# An antibody Fv against a DUF3861 family protein

A phenylalanine, flanked by a lysine and a tyrosine, lies in a strand of the target, a DUF3861 family protein from Hyphomicrobiales. An antibody Fv was mutated against this protein, with each variant compared with the best design so far, called the template. All structures and effects on binding described here were predicted by computation, and none was measured.

Target: MSKPVPDKAEVALEYPDKFYVGTFERSSRFEAHLEPSGLALTLERPGAEDVRKSIHLHLHYGLLAAILKEIATGVAALPGDDSLHRDQLREAVTALHDSLRTP

Starting Fv: VH: QVQLLESGGGLVQPGRSLRLSCAASGFNLDYYAMHWVRQPPGKGLEWVSGSFLNGDFQVYADSVKGRFTISRDSAKNSLHLQMNSLRVEDTALYYCAKDANNYYDSDSSYLGFDIWGQGTMVTVSS VL: AIRMTQSPSSLSASVGDRVTITCRASQSIDDELNWYQQKPGKAPNLLIYAASSLQSGVPSRFSGSGSGTDFTLTISSLQPEDFATYYCQQDDGVPWTFGGGTKVEIK

Computed backbone of the complex, before any changes:
Amino acid sequence: MSKPVPDKAEVALEYPDKFYVGTFERSSRFEAHLEPSGLALTLERPGAEDVRKSIHLHLHYGLLAAILKEIATGVAALPGDDSLHRDQLREAVTALHDSLRTP
Amino acid sequence: QVQLLESGGGLVQPGRSLRLSCAASGFNLDYYAMHWVRQPPGKGLEWVSGSFLNGDFQVYADSVKGRFTISRDSAKNSLHLQMNSLRVEDTALYYCAKDANNYYDSDSSYLGFDIWGQGTMVTVSS
Amino acid sequence: AIRMTQSPSSLSASVGDRVTITCRASQSIDDELNWYQQKPGKAPNLLIYAASSLQSGVPSRFSGSGSGTDFTLTISSLQPEDFATYYCQQDDGVPWTFGGGTKVEIK
Repeated sequence: MSKPVPDKAEVALEYPDKFYVGTFERSSRFEAHLEPSGLALTLERPGAEDVRKSIHLHLHYGLLAAILKEIATGVAALPGDDSLHRDQLREAVTALHDSLRTP
Repeated sequence: QVQLLESGGGLVQPGRSLRLSCAASGFNLDYYAMHWVRQPPGKGLEWVSGSFLNGDFQVYADSVKGRFTISRDSAKNSLHLQMNSLRVEDTALYYCAKDANNYYDSDSSYLGFDIWGQGTMVTVSS
Repeated sequence: AIRMTQSPSSLSASVGDRVTITCRASQSIDDELNWYQQKPGKAPNLLIYAASSLQSGVPSRFSGSGSGTDFTLTISSLQPEDFATYYCQQDDGVPWTFGGGTKVEIK
């Protein structure tokens, strides 16, 4: 089901007269699963109903694919001395690529 | 040695503009959420504006929204506050404050303002 | 915006006294509450973050407690250097807001 966030997400939301800024870090949880239309992604800061915060995104496959292409373009902009994060991304993308090859 | 040094305050008439600056030394300002907090003479603290998500997102208190603009200058390692259409109620000592949250540190979060400058005084009067 | 109500607005105390200051939020903010000390003519100084965590370099006579809407700053044995104004501040919801302050004066 949901898993602990391994590091951090920072989230900002703006609409006409409201703002939200917050972090979802190691005490937070995430869930990511595929459904027929795309990726369902959740971030949650646990707590009682009046303090719990959650983000729910449903990214249809066309948008998800477009985002992945933009990530590929952006990898060249990563600092050359950040091999740890490059390796983490490489391992994850390799796993995704291998899984997509399975009929 | 970590410090913040504000400048640019002064006496101005209502409707005029001022630009405040905050020079950071001992740390890279771009890594942290940064804030302006003001204090009218003899009164309490009021959060004015913040720069979040490594400078990608700025928020303002309702009392200054549309008139004030927070910005960063990475080359000078400085934070700025452009104050337009100044009002008498903007009279205050303006502090620059560093947030504990380092954008690149996955173990950090918004945990208060750990470094403050000495403030620069803005007086708006006829 | 989340309103922060501090009480008392001022108090008089003697060196060695136990001092308690309260802060109430208009809605639950979990533990997203910070405390600052400000001496006359000086910038504020962070004492407590996340309701109860002591900032580096702050004496252990300072402590914070509470969650949800009700929070307390306690000075277990007041020292001469503790005469100052204390502010609470929430960072759960933007705009971030401060309490009105509590001035601690020598009796």

Numbering is sequential along each chain. Binder residues are marked VH or VL, and the others belong to the target. The starting Fv, the first template, had no reliable pose, so its contacts were unknown.

## The VH loops

The first variant changed VH asparagine 102 to tyrosine in CDR-H3. This was predicted to weaken binding. The pose remained uncertain, leaving no contacts to explain the result.

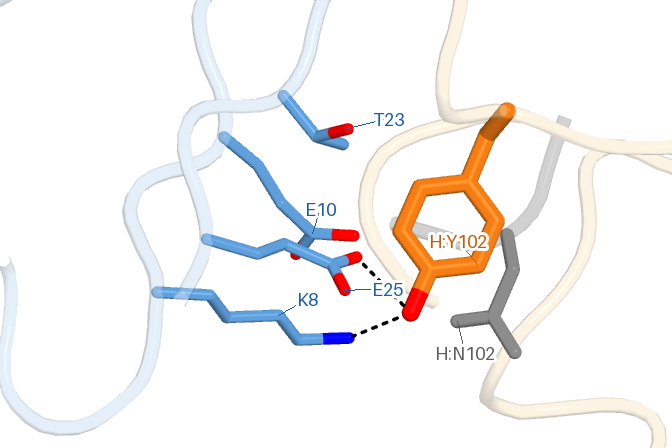
VH asparagine 102 to tyrosine near Lys8 and Glu10, with the old binder overlaid on the new pose (old side chain gray, new orange, target blue). Throughout, dashed lines are the polar contacts of just the one model drawn; the description keeps to bonds found in a majority of the models.

The next combined VH phenylalanine 57 to tyrosine, in CDR-H2, with VH asparagine 102 to serine. Predicted binding was weaker. No dependable pose emerged, and the effects of the added hydroxyl and the shortened side chain could not be separated.

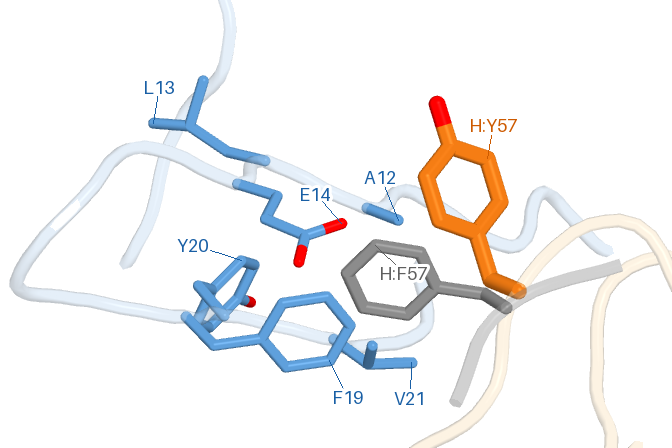
VH phenylalanine 57 to tyrosine near Ala12, Glu14 and Phe19.

Mutating VH tyrosine 103 to glutamate replaced a CDR-H3 ring with a negative charge. It was predicted to weaken binding, and the Fv's placement stayed too uncertain to show why.

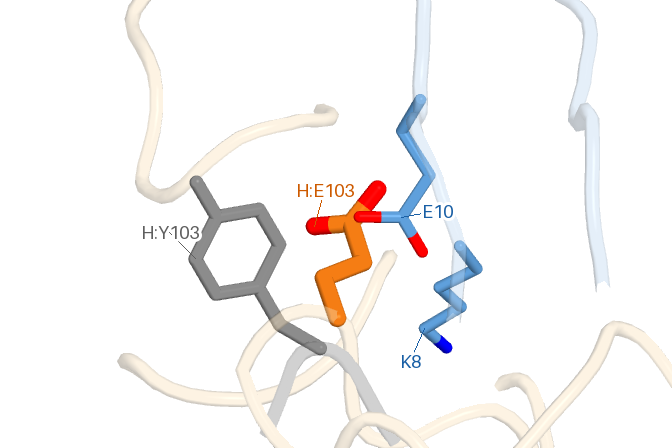
VH tyrosine 103 to glutamate near Lys8 and Glu10.

VH valine 59 to isoleucine, in CDR-H2, was paired with VH tyrosine 103 to glycine. Computed binding fell, again without a reliable pose. Losing the ring may have loosened CDR-H3, but either mutation could have been responsible.

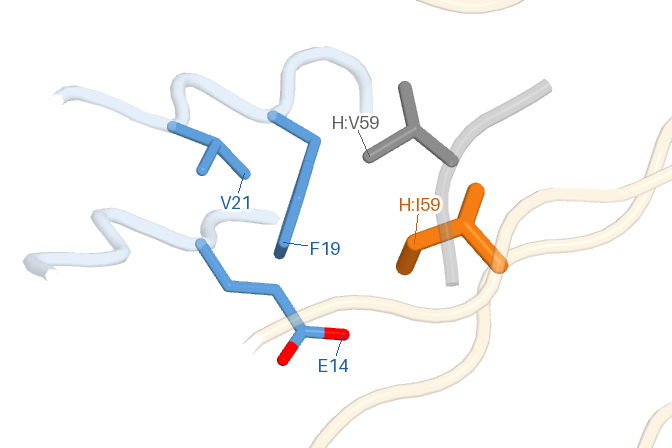
VH valine 59 to isoleucine near Glu14, Phe19 and Val21.

VH valine 59 to lysine was tested alone and was predicted to strengthen binding. A credible pose appeared, in which VH Lys59 formed a salt bridge with Glu14 and lay against both that residue and Phe19. Lysine probably suited this spot because its hydrocarbon stem could cover the ring while its charged tip reached the acid. This variant became the template.

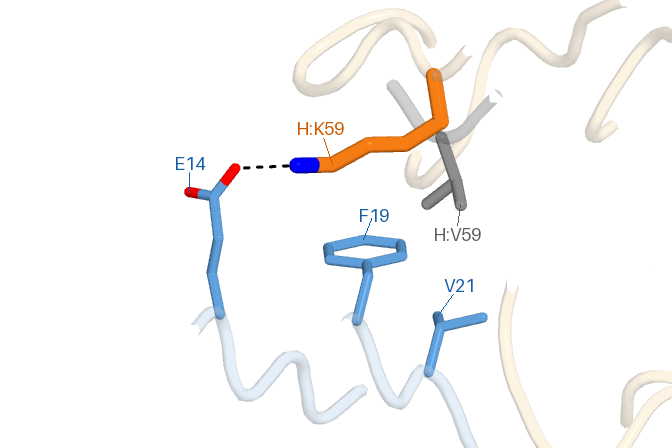
VH valine 59 to lysine near Glu14, Phe19 and Val21.

## The strand face and the Lys8 loop

VH leucine 53 to lysine altered a CDR-H2 residue that rested on Glu10 and Val21. The prediction was for much weaker binding, and the pose became unreliable. Although Glu10 offered an opposite charge, the leucine's nonpolar contact with Val21 may have been worth more.

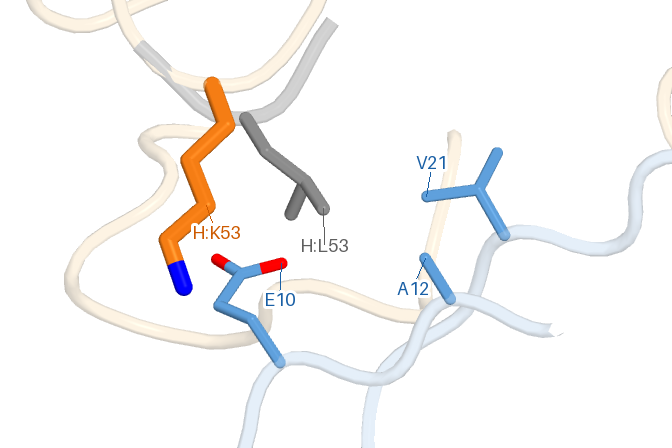
VH leucine 53 to lysine on the template's pose, near Glu10, Ala12 and Val21.

VH serine 108 to tyrosine enlarged a CDR-H3 residue that shared a backbone hydrogen bond with Lys8. Predicted binding weakened, and the Fv could no longer be placed with confidence. A backbone bond requires close approach, which the bulky ring may have prevented.

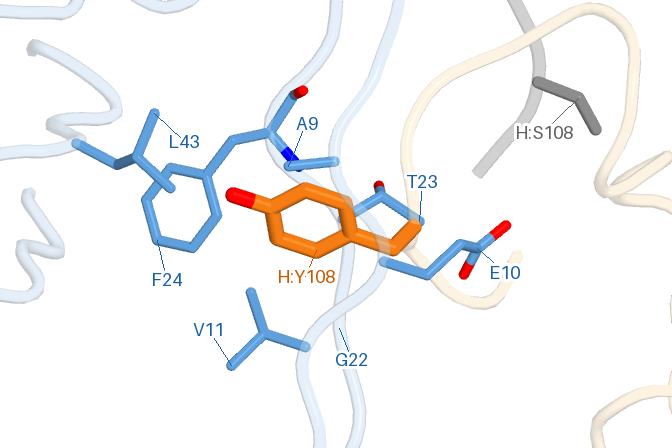
VH serine 108 to tyrosine on the template's pose, near Glu10, Gly22, Thr23 and Phe24.

One variant joined VH phenylalanine 57 to methionine with VL aspartate 92 to lysine. The phenylalanine had lain across Ala12, Glu14 and Phe19, while the aspartate, in CDR-L3, formed a salt bridge with Lys53. The pair was predicted to weaken binding greatly, and no trustworthy pose remained. Both the loss of a flat aromatic surface and a positive charge facing Lys53 were plausible causes.

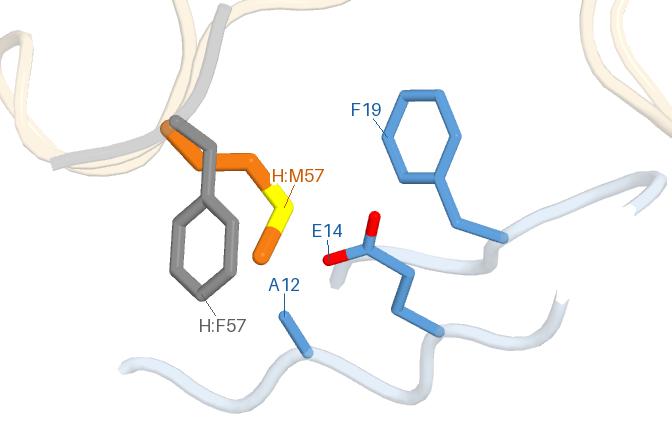
VH phenylalanine 57 to methionine near Ala12, Glu14 and Phe19.

VH serine 109 to arginine changed a residue nestled against Thr23. Modelled binding declined, and the pose was left in doubt. The long cationic side chain may have been too large for this spot, or repelled by nearby Arg45.

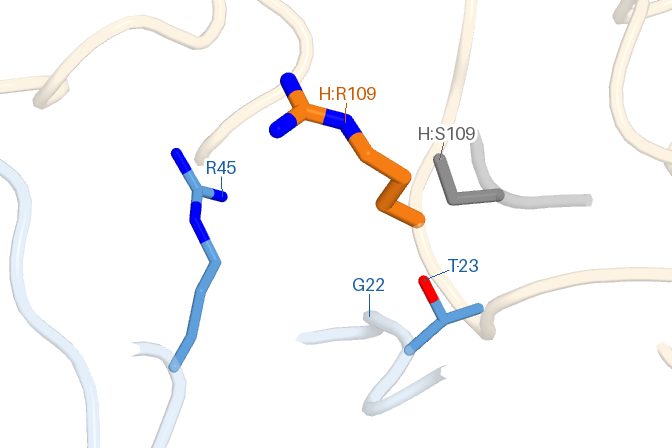
VH serine 109 to arginine on the template's pose, near Gly22, Thr23 and Arg45.

## The VL loops and their VH neighbours

VH leucine 111 to lysine was combined with VL glycine 93 to aspartate. The leucine had no persistent target contact, and the glycine only grazed Phe19. Together they were predicted to strengthen binding greatly, and both entered the template.

VL Asp93 lay against Lys18 and hydrogen-bonded to the Phe19 backbone. VL Asp92 gained a salt bridge with Lys18, and VL Glu32 a hydrogen bond to Tyr20, while VH Lys59 lost its packing against Glu14. VH Lys111 had no stable contact in this model. The pattern suggested that the new acid secured CDR-L3 along the strand, although neither mutation was tested alone.

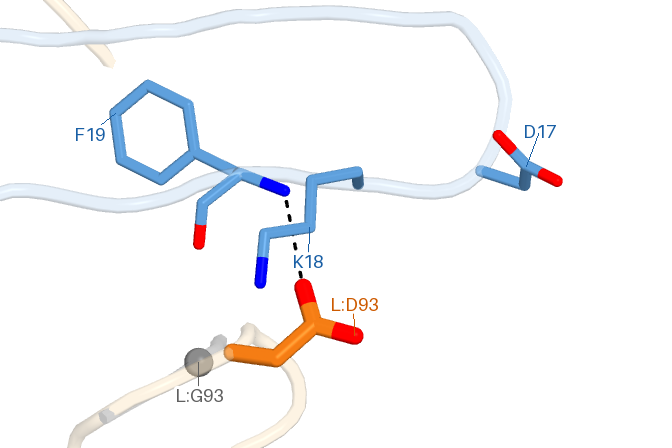
VL glycine 93 to aspartate near Asp17, Lys18 and Phe19.

In CDR-L1, VL aspartate 30 to glycine removed a side chain that formed a salt bridge with Lys53. Binding was predicted to strengthen, and the glycine was carried forward. It only brushed Asp50 and Val51, so new contacts did not explain the gain. Removing an acid near Asp50 may have relieved repulsion, while VL Asp92 could still pair with Lys53.

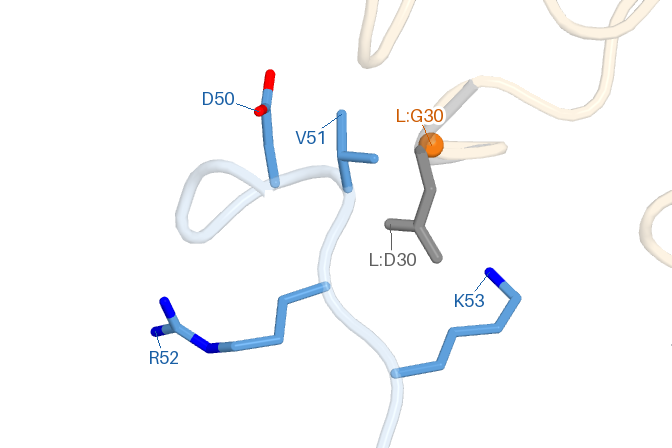
VL aspartate 30 to glycine near Asp50, Val51 and Lys53.

VH tyrosine 110 to histidine accompanied VL aspartate 92 to glutamate. The tyrosine had made slight contact with Thr23, and the aspartate had bridged Lys18 and Lys53. Predicted binding was stronger, so this variant became the template. VL Glu92 kept the salt bridges and also reached Tyr20. VH His110 had no lasting contact, and VL Glu32 no longer lay against Lys53. The glutamate's extra methylene may have improved the fit, though the histidine's share was unknown.

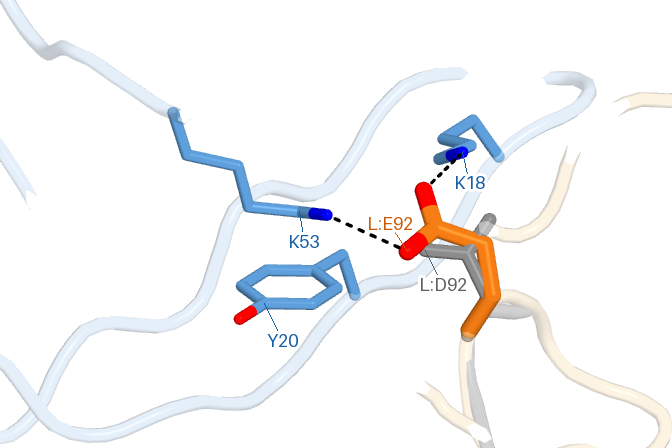
VL aspartate 92 to glutamate near Lys18, Tyr20 and Lys53.

Next came VH phenylalanine 52 to glycine with VL aspartate 31 to phenylalanine. The original phenylalanine covered Phe19 and Val21, and the aspartate paired with Arg45 while touching Val51. Computed binding dropped sharply, and the pose lost its definition. Stripping a hydrophobic patch of its cover or depriving an arginine of a partner could each have accounted for this.

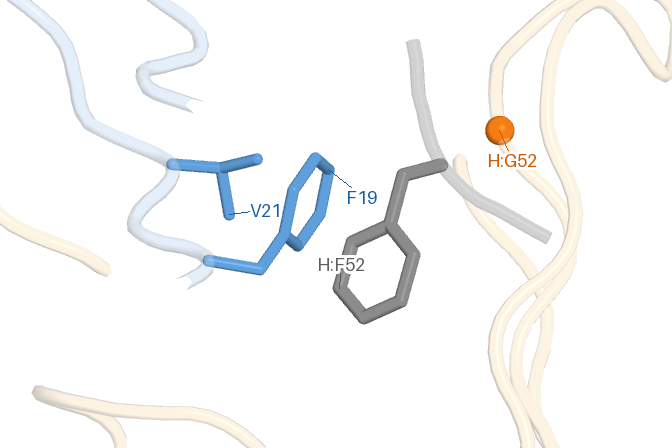
VH phenylalanine 52 to glycine on the template's pose, near Phe19 and Val21.

VL glycine 30 to alanine added a methyl group where the binder skimmed Asp50 and Val51. Predicted binding was essentially unchanged, and the template kept its glycine. The alanine settled against Val51, suggesting that the earlier gain owed more to removing the aspartate than to glycine's flexibility.

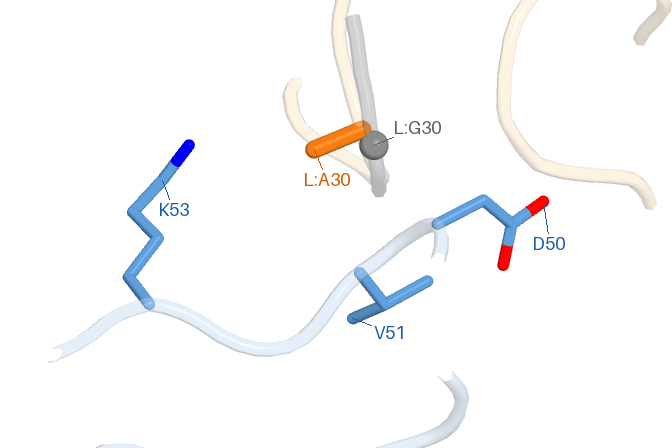
VL glycine 30 to alanine near Asp50, Val51 and Lys53.

## CDR-H3, CDR-L3 and CDR-H2 across the site

VH aspartate 105 to lysine reversed the charge of a residue with a backbone hydrogen bond to Lys8. It was predicted to leave binding about the same and was not retained. The bond survived, as might be expected if it did not depend on the side chain. Nearby, VH Ser106 gained contact with Lys8 and a hydrogen bond to Arg26, and VH Ser109 hydrogen-bonded to Lys8. These gains may have offset the loss of the salt bridge between VH Asp107 and Arg26.

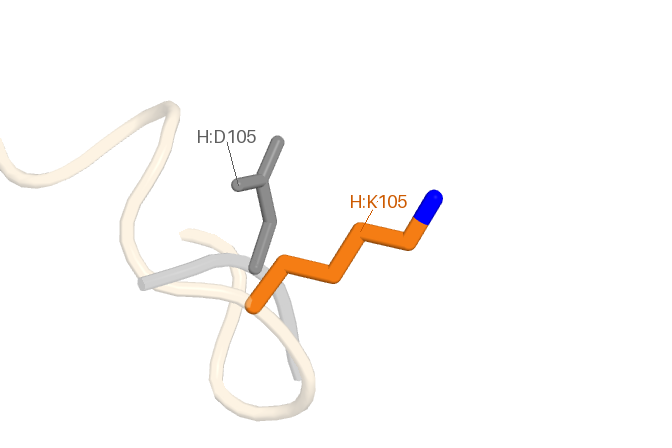
VH aspartate 105 to lysine, with no target residue close enough to be drawn.

VL glutamate 92 to aspartate was made with VL aspartate 93 to serine. The glutamate had engaged Lys18, Tyr20 and Lys53, and the aspartate Lys18 and the Phe19 backbone. This combination was predicted to weaken binding greatly. VL Asp92 held only Lys53, VL Ser93 made glancing contact with Lys18 and Phe19, and VL Glu32 lost Tyr20. Because VL Asp92 had earlier reached Lys18 when VL Asp93 was beside it, the serine was the likelier cause, though it was not isolated.

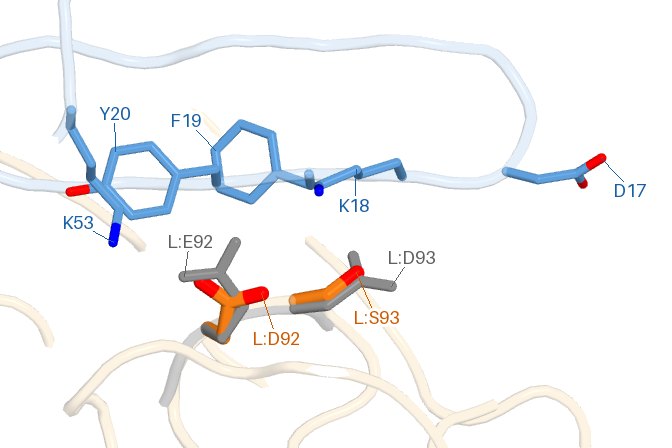
VL glutamate 92 to aspartate and aspartate 93 to serine near Lys18, Phe19, Tyr20 and Lys53.

VH leucine 53 to aspartate was coupled with VH tyrosine 103 to tryptophan. In this template the leucine made only light contact with Glu10 and Ala12, while the tyrosine rested on Glu10. Weaker binding was predicted. VH Trp103 still lay on Glu10, but VH Asp53 had no persistent contact. An acid near Glu10 may have been unfavorable, although a cost from the larger ring could not be excluded.

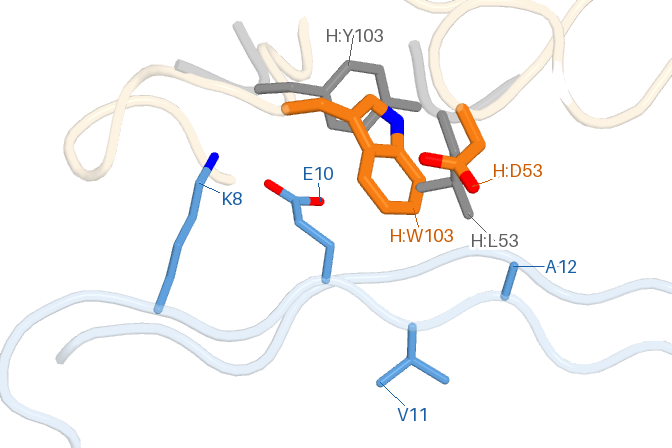
VH tyrosine 103 to tryptophan and leucine 53 to aspartate near Lys8, Glu10 and Ala12.

## What the target wants from a binder

The best design carried VH Lys59, His110 and Lys111 with VL Gly30, Glu92 and Asp93. It had a well-defined modelled interface and was predicted to bind far more strongly than the starting Fv.

Final Fv: VH: QVQLLESGGGLVQPGRSLRLSCAASGFNLDYYAMHWVRQPPGKGLEWVSGSFLNGDFQKYADSVKGRFTISRDSAKNSLHLQMNSLRVEDTALYYCAKDANNYYDSDSSHKGFDIWGQGTMVTVSS VL: AIRMTQSPSSLSASVGDRVTITCRASQSIGDELNWYQQKPGKAPNLLIYAASSLQSGVPSRFSGSGSGTDFTLTISSLQPEDFATYYCQQDEDVPWTFGGGTKVEIK

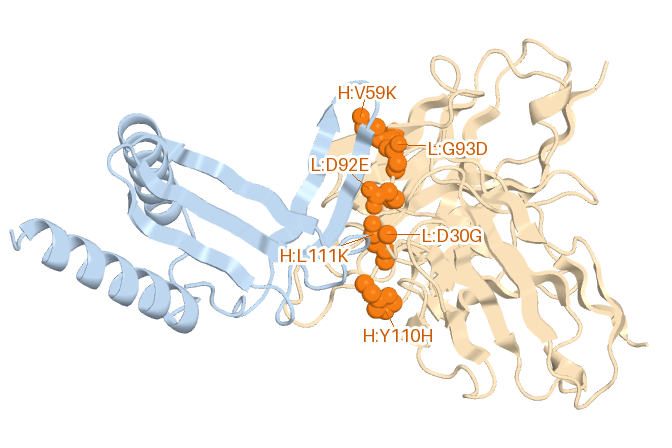
The final complex, with the target pale blue, the binder pale orange and side chains that differ from the start as orange spheres.

The predictions favored an interface centred on Phe19. Its ring was covered by VH Phe52, VH Phe57 and the stem of VH Lys59, whose charge met Glu14. Its backbone hydrogen-bonded to VL Asp93 and Val94. In the final model, VH Lys111 also reached the backbone of neighbouring Val21.

Around this centre, the predictions favored acids facing the target's basic residues: VL Glu92 for Lys18 and Lys53, VL Asp93 beside Lys18, and VL Asp31 and Glu32 for Arg45. Near Asp50, a small neutral residue at VL 30 did better than an acid. CDR-H3 approached Lys8, Thr23 and Arg26 largely through backbone hydrogen bonds. It tolerated either charge at VH 105, but did best with its original VH Asn102, Tyr103, Ser108 and Ser109.

The predictions argued against bulk at VH 108 or 109 and charge at VH 53. On the evidence of paired mutations only, they also argued against removing the rings at VH 52 and 57 or the acids at VL 31, 92 and 93.